# Reading the interface between a minibinder and a HepT-like protein

Our starting design is a 66-residue minibinder that lays two helices and a loop against a mostly helical patch of its target, a HepT-like ribonuclease domain-containing protein from an unclassified Prevotella.

Target sequence: MREHSRDHGRLEDILKYAKNVEQIVNGITYEQFVDDIRIYYSVMKNIEVIGEAANMLTRHFRETHTELPWRLIVSMRNVLVHGYAQVSDADLWQTATNDILPLREQVQRYLSDIDWEQWAQGENPYTEIDNAVYKQAIESARRMKAKGYAVEDIVEITGLTNEEIERL

Starting design: MRRRRRKFSKPIRRFVRRAVYLADAAASADPGGPDEIREYLEIAKERMTPEEYDELRREYDRRRAQ

The predicted pose of the binder on its target:
């Protein structure tokens, strides 16, 4: 029941990260992208957290909103961030410049079109599974935060958003 | 019977093709790592046009034959 209420915030975070990618690559060339490690890794990081936020959507949301290939989006983190050594700089660039836009547009449509009050109150047939995944991520983040880990490291390990970690 | 899967929109089909290519490259570079390519090919077969899937499959087969 309450797991559905988190889907709205997950989509808002995906929208934010997708907009970050678009903003970062706007007006730069491929050479600028590959030659500036800050730009390169900022794009990679935003794509990584898109995948983590998508992974934290409820199973019910993903099964009922199939305009996006959620399974591929969730896995994109591992393919782009950890896929060594033959995932090229050009592939990352094409993902950032061509693929993020239609993702952002569809996420914006979900945010605009879904009645989030009604969705939050609806029954979740996967409540136990979704709740266990989220509870484990929250518990891990609390332990890491108490030990002084940087928020970026907590995001990478747990899949939670910056905002969720800051609230703990 | 109730479950119908429309094809993805054209921009999303383009992303799926790239995602399959990237997953194949990652699997080839790290044979001991996760290999999700079969699942990606299943999604592509279901949600892309037959012509797009056939082309994607031929490219995949060509890379693996090398």
């Amino acid at each position: 029941m309450r797991e559905h209420s988190r889907d709205h915030g997950r989509l808002e975070d995906i929208l934010k990260y997708a907009k970050n990618v678009e903003q970062i690559v706007n007006g730069i060339t491929y050479e600028q992208f590959v030659d500036d490690i800050r730009i390169y890794y900022s794009v990679m990081k935003n794509i990584e957290v898109i995948g983590e936020a998508a992974n934290m959507l409820t199973r019910h949301f993903r099964e009922t909103h199939t305009e996006l290939p959620w399974r591929l989006i969730v896995s994109m983190r591992n393919v782009l961030v950890h896929g060594y050594a033959q995932v090229s700089d050009a592939d990352l660039w094409q993902t950032a410049t061509n693929d993020i836009l239609p993702l952002r547009e569809q996420v914006q449509r979900y945010l605009s079109d879904i009645d989030w009050e009604q969705w939050a109150q609806g029954e979740n047939p996967y409540t136990e599974i979704d709740n266990a995944v989220y509870k484990q991520a929250i518990e891990s983040a609390r332990r890491m935060k108490a030990k002084g880990y940087a928020v970026e490291d907590i995001v990478e390990i747990t899949g939670l958003t910056n905002e969720e970690i800051e609230r703990l | 019977m109730r479950r119908r899967r429309r094809k993805f929109s054209k921009p999303i089909r383009r992303f799926v093709r790239r995602a399959v290519y990237l997953a194949d490259a990652a699997a080839s570079a790290d044979p001991g790592g996760p290999d999700e390519i079969r699942e990606y090919l299943e999604i592509a077969k279901e949600r892309m046009t037959p012509e797009e899937y056939d082309e994607l499959r031929r490219e995949y087969d060509r890379r693996r034959a090398q």

All structures here are computed, and every effect on binding is a prediction untested by experiment.

The binder's loop residue F8 rests on target E67, L68 and P69. Along helix 1, I12, F15 and V16 gather around target P69, R18 forms a salt bridge with target D99, and L22 and A29 reach target V87 and Q86, respectively. From helix 2, E39 pairs with target R71, while Y40 and I43 cover target L72.

Each round mutates the template, meaning the best design so far. Residues mentioned with numbers of 66 or higher are the target's, and the rest are the binder's.

## The two helices and the leading loop

Do E39R and I43L leave predicted binding better or worse than the template's? Far worse. The salt bridge to target R71 gives way to two neighboring positive charges, and L43 keeps L72 but loses R71. Repulsion is a likely cause, though the leucine may contribute.

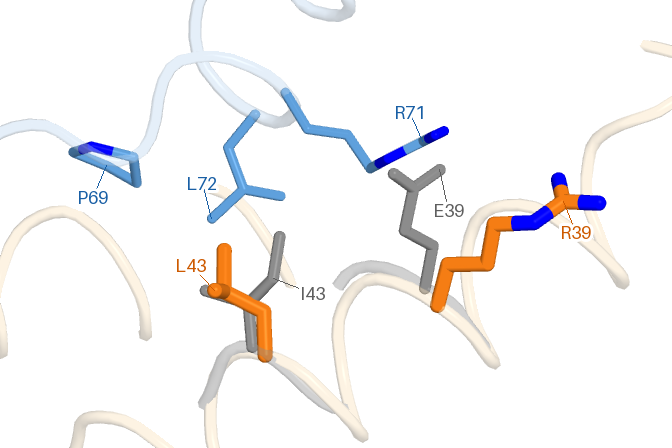
E39R and I43L near target R71 and L72, with the old binder laid onto the new pose, old side chains gray, new ones orange and target residues blue. In every panel, a dashed line is a polar contact in that particular model; the text follows the consensus of the predictions, so the two can differ.

Are I12M, R18K and E36F harmful or helpful to the modeled complex? Harmful. M12 keeps the same partners, and F36 finds target N78 and V79. K18 retains the D99 salt bridge but trades Q94 for a hydrogen bond to T95. Nearby, F15 exchanges I73 for L72, and Y40 exchanges S75 for V79. The new contacts apparently do not repay the losses.

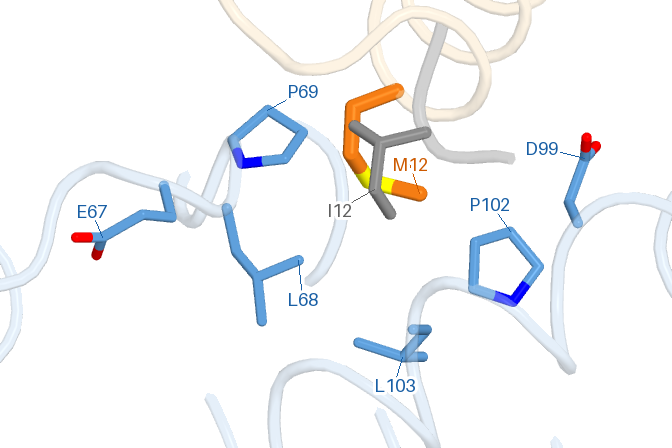
I12M beside target L68, P69 and P102.

Should we expect F8E and Y40L to leave binding intact, or change it? Change it, much for the worse. The variant has no reliable placement on the target. Removing aromatic rings from both the P69 patch and the L72 and S75 patch probably costs too much packing.

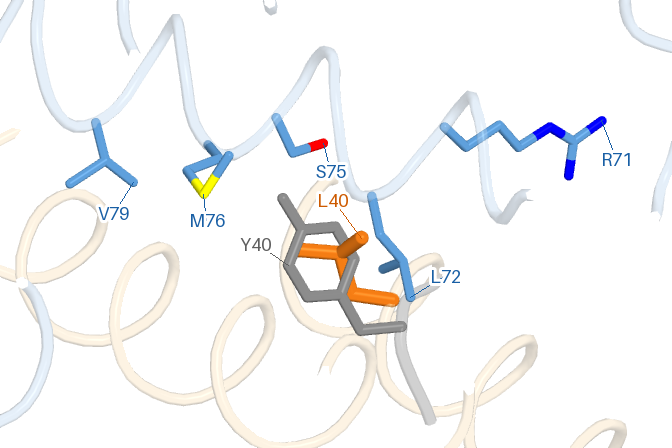
Y40L near target L72, S75 and V79.

Where does the variant with F8T and A23G land relative to the template? Far below it, with no trustworthy bound structure. Threonine offers little of the ring's surface to target E67, L68 and P69. A23 only grazes V79, but glycine there may loosen helix 1.

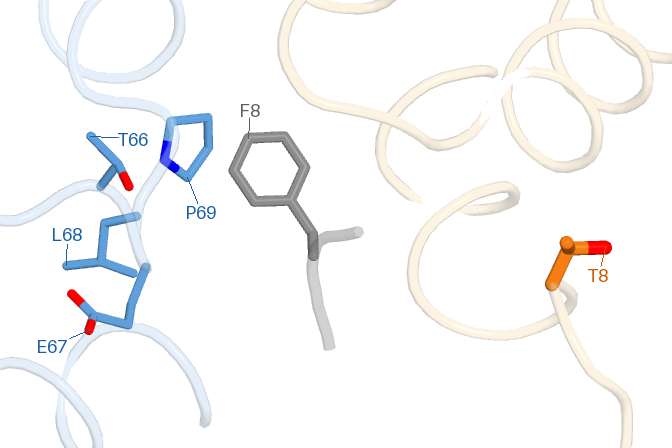
F8T near target E67, L68 and P69, overlaid on the earlier pose.

Can the variant with E39T and I43T out-bind the template? No, it is predicted to fall far short, and its position is uncertain. Short, neutral threonines can presumably replace neither the salt bridge to target R71 nor isoleucine's packing against R71 and L72.

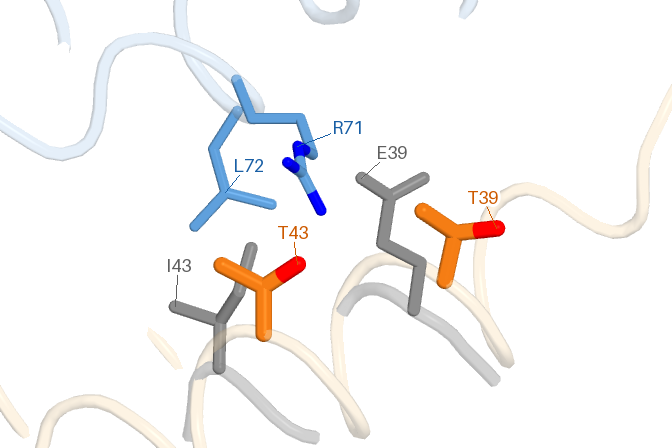
E39T and I43T beside target R71 and L72, overlaid on the earlier pose.

How do A29L and E39D affect the binder? It probably underperforms the template by a wide margin, and no convincing complex emerges. Aspartate keeps the charge but may be too short for target R71, or leucine may crowd the spot where alanine meets Q86.

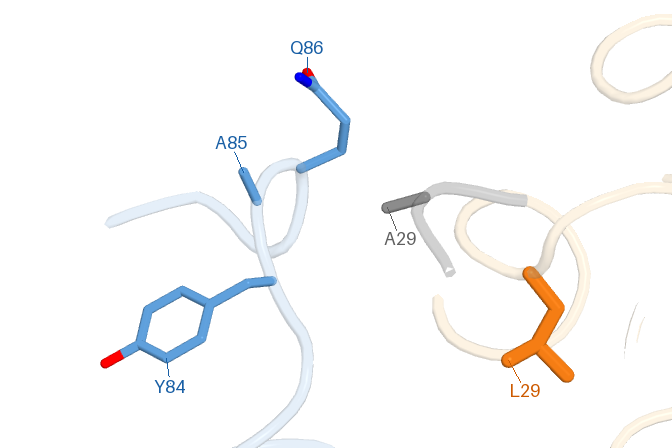
A29L near target Y84, A85 and Q86, overlaid on the earlier pose.

## Around target P69, L72 and D99

Is predicted binding better or worse with F15H and A23V? Far worse, with no settled arrangement. In the template, F15 lies against target P69, I73, M76 and D99, a largely nonpolar group that may suit histidine poorly. The effect of valine near V79 cannot be separated out.

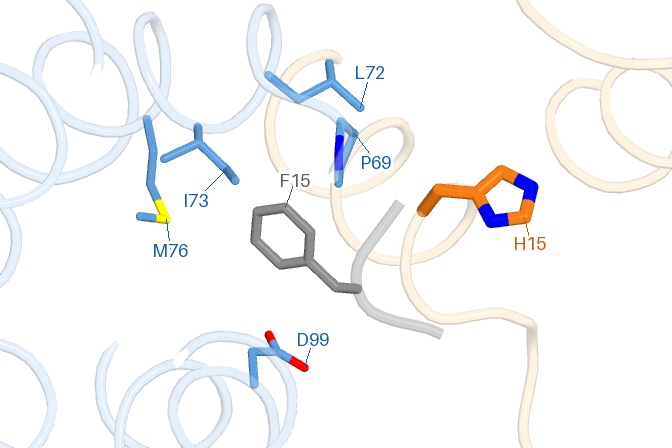
F15H among target P69, I73, M76 and D99, overlaid on the earlier pose.

Do F15E and R18I harm or help the modeled complex? They harm it greatly, leaving the geometry unresolved. Isoleucine cannot make R18's hydrogen bond to target Q94 or its salt bridge to D99, and glutamate would bring a like charge toward D99.

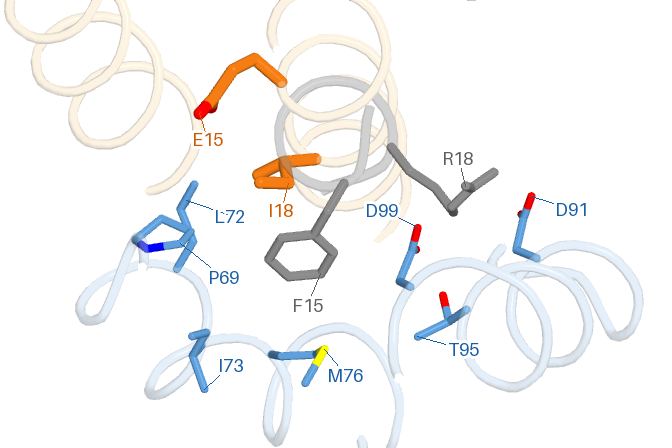
F15E and R18I near target P69, M76 and D99, overlaid on the earlier pose.

Should we expect binding to survive F8I, V16M and R47H unchanged? No, expect it to worsen. I8 merely brushes target T66 and E67, and H47 loses the hydrogen bond to the T66 backbone, while M16 keeps P69 and L72. These losses seem to outweigh gains elsewhere, including a salt bridge from R18 to D91.

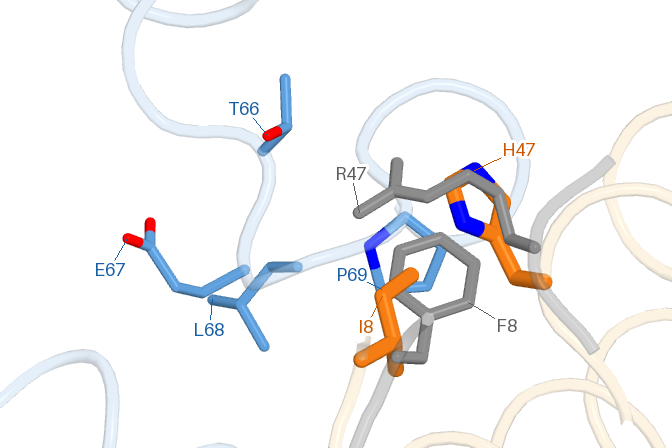
F8I and R47H beside target T66, E67, L68 and P69.

Where do F15R and A23S put the design relative to the template? Far below it, without a dependable binding mode. Arginine might seem a partner for target D99, but it would also put charge where the ring covers P69, I73 and M76. Serine adds polarity near V79 as well.

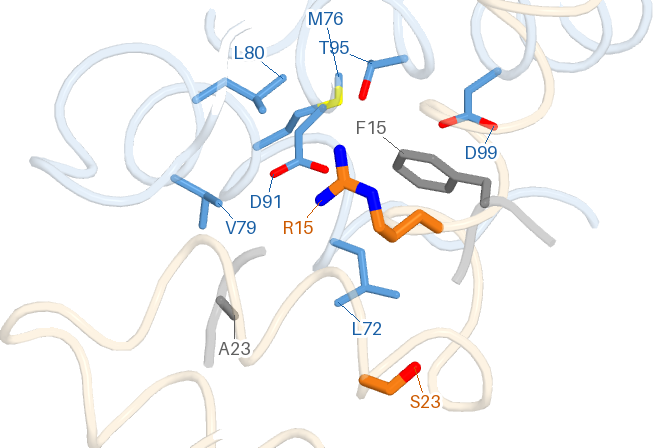
F15R and A23S near target M76, V79 and D99, overlaid on the earlier pose.

Can R5M, F15K and Y40W make a stronger binder than the template? No, the prediction falls far short and gives no clear placement. R5 only skims target T66, so the likelier culprits are charge at position 15 and a bulkier ring against L72 and S75.

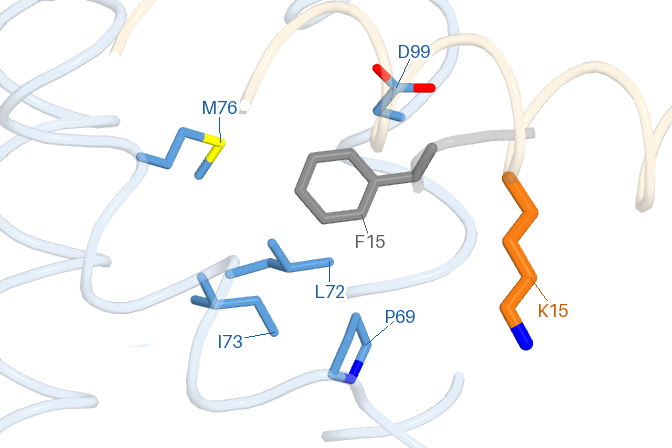
F15K among target P69, I73, M76 and D99, overlaid on the earlier pose.

How does the binder fare with A23T and I43A? It probably underperforms the template. T23 gains packing against target S75 and V79, but A43 loses R71 and L72, and E39 and Y40 also shed packing. Shortening position 43 plausibly undermines helix 2's fit. The starting design is still the template.

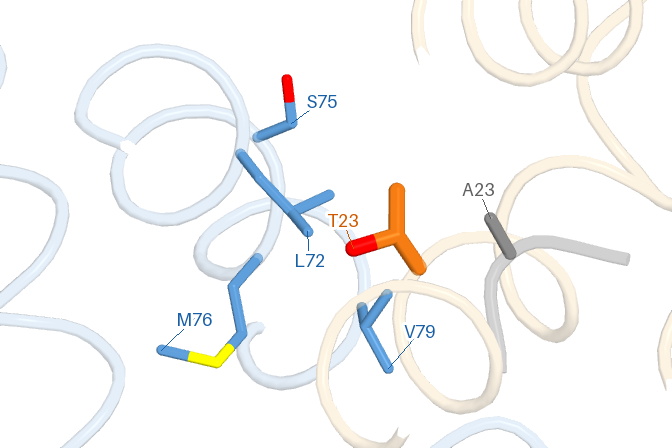
A23T beside target S75, M76 and V79.

## Helix 1 and its surroundings

Do F15M and L22I leave predicted binding better or worse? Better, and both mutations enter the template. M15 keeps target P69 and D99 while giving up I73 and M76. I22 picks up M76 and retains V87 and D91. Meanwhile, A23 and A26 settle against V79 and G83, and Y40 hydrogen-bonds to the L72 backbone. Flexible, nonpolar methionine may let the helix sit closer, but neither mutation can be credited alone.

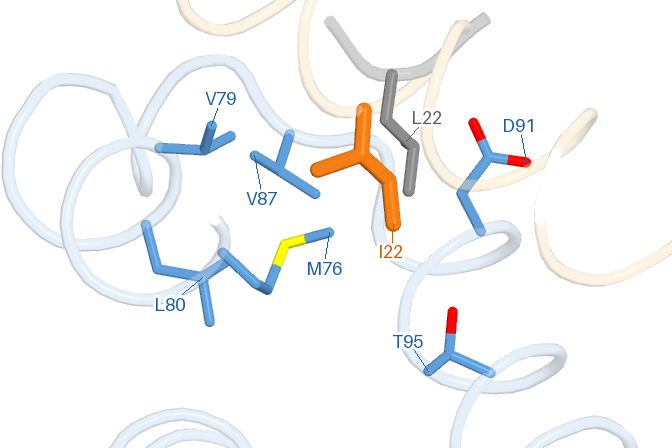
L22I among target M76, V87 and D91.

Are D24G and M48L harmful or helpful to the modeled complex? Helpful, so both are carried forward. Neither position touches the target steadily, before or after. Relative to the template, I12 gains packing on P102 and Y40 loses a hydrogen bond to S75, but these contacts do not explain the improvement.

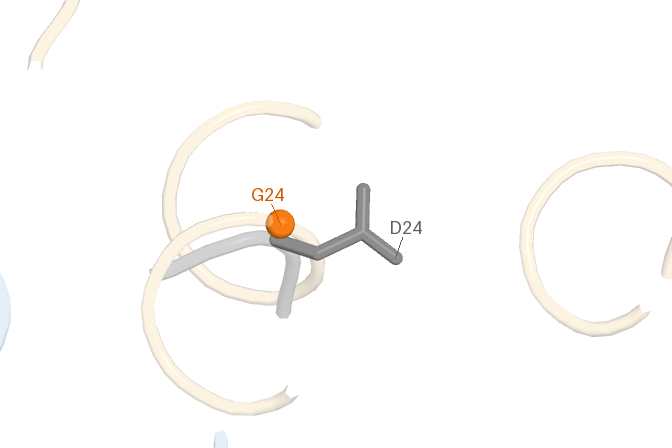
D24G with the old binder laid onto the new pose and no target residue close enough to draw.

Should we expect V16R, A26L and Y40M to preserve binding or change it? Change it, greatly for the worse, with no credible docked structure. Arginine would bring charge to target P69 and L72, and leucine may crowd V79 and G83. Methionine also lacks the hydroxyl with which Y40 can bond to the backbone of L72 and M76.

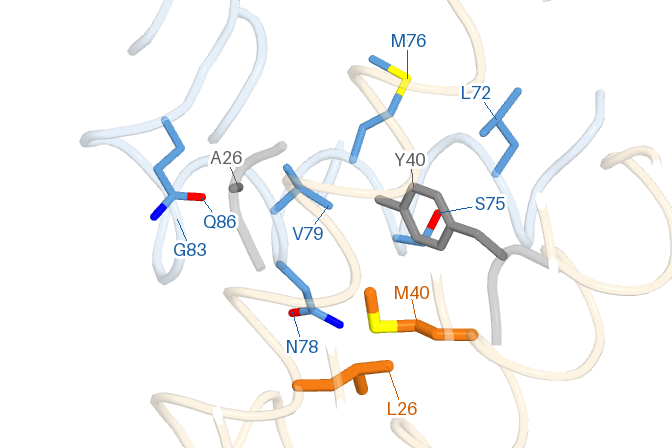
Y40M and A26L near target L72, M76, V79 and G83.

## Helix 3 and the surface around target M76 and D91

Where does the variant with F8L and R63K land? Below the template. L8 holds target E67 but loses L68 and P69, and K63 drops the salt bridge that the template's R63 makes with D91. New hydrogen bonds from helix 2 to N78 and S75 apparently cannot compensate.

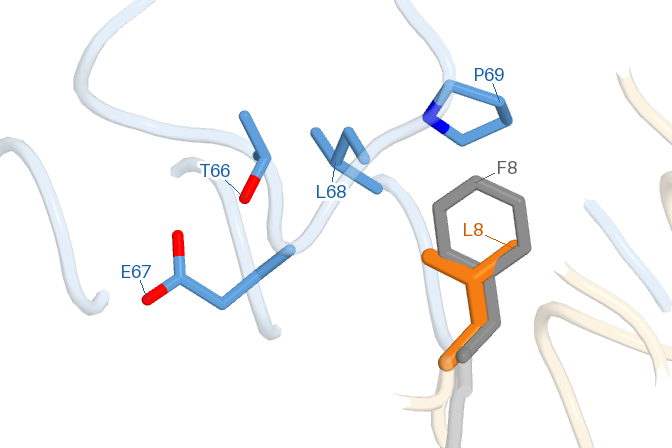
F8L beside target E67, L68 and P69.

Can the variant with I22V and R63Q out-bind the template? No, it is predicted to fall far short. The smaller V22 trades target M76 and V87 for V79, neutral Q63 loses the D91 salt bridge, and the binder shifts. Either mutation could drive that movement.

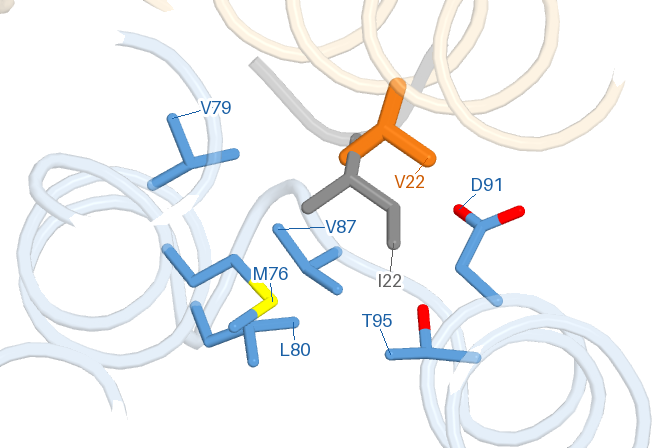
I22V among target M76, V79, V87 and D91.

What do A19F, A23L and A25Q do to the binder? It probably outperforms the template, and all three are kept. Where A19 meets only target L72, F19 also reaches I73, M76 and T95. L23 extends from V79 to L72, S75 and M76. Filling this largely nonpolar space plausibly outweighs Q25's fainter contact with Q86 and the loss of R63's salt bridge, though no mutation is tested alone.

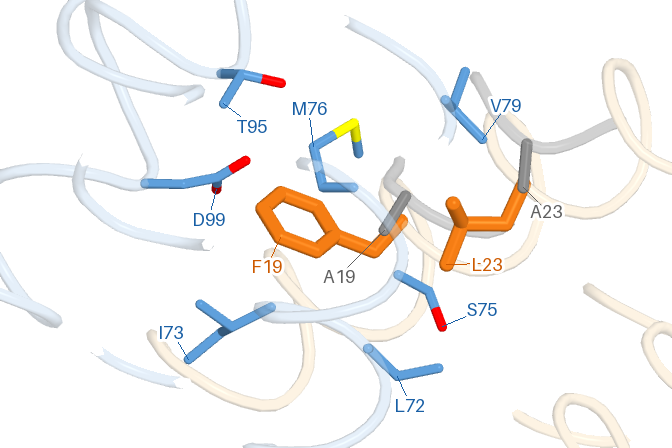
A19F and A23L against target L72, I73, M76, V79 and T95.

Do D54E and R57K leave predicted binding better or worse? Neither; it looks about equal, and the template stays. Both helix 3 mutations preserve charge, and neither position has a steady target contact before or after.

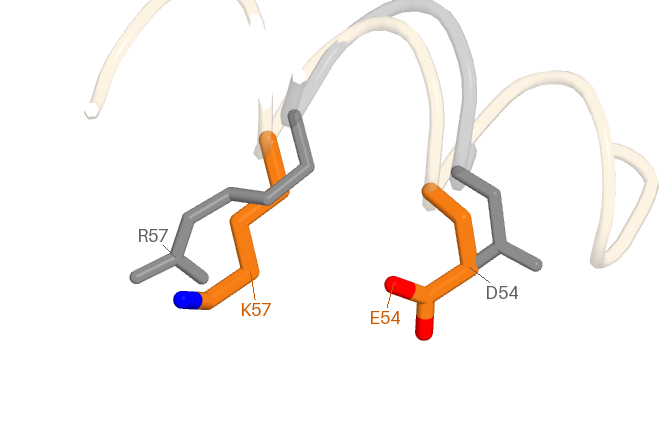
D54E and R57K, with no target residue close enough to draw.

## The whole interface

The best design carries F15M, A19F, L22I, A23L, D24G, A25Q and M48L. It is predicted to bind far better than the start, with a confidently modeled interface.

Final design: MRRRRRKFSKPIRRMVRRFVYILGQAASADPGGPDEIREYLEIAKERLTPEEYDELRREYDRRRAQ

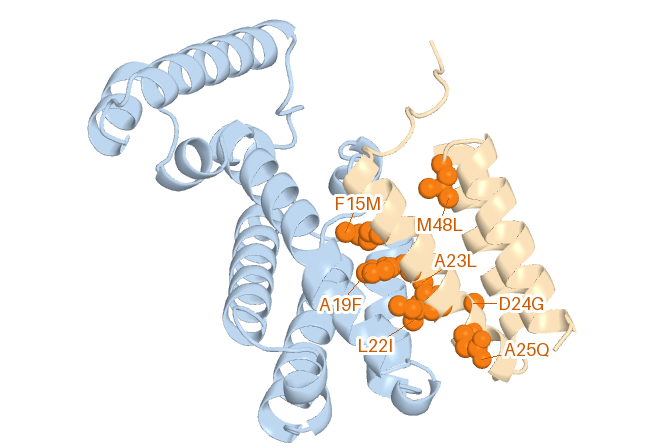
The final complex, with the target pale blue, the binder pale orange and side chains that differ from the start as orange spheres.

So what does this target want? The predictions favor broad nonpolar coverage of target P69, L72, I73, M76 and V79. The binder supplies it with aromatic F8 and F19, flexible M15, and aliphatic I12, V16, I22 and L23, backed by Y40 and I43 on helix 2. Around that core, they favor complementary polar partners: E39 for target R71, R18 for D99, Y40's hydroxyl for S75 and R47 for the T66 backbone.

They disfavor designs with polar or charged residues at binder positions 15 and 16, smaller side chains at 8, 22 or 43, or replacements for E39 and Y40, even conservative ones. Because every round combines mutations, these preferences for individual positions remain inferences.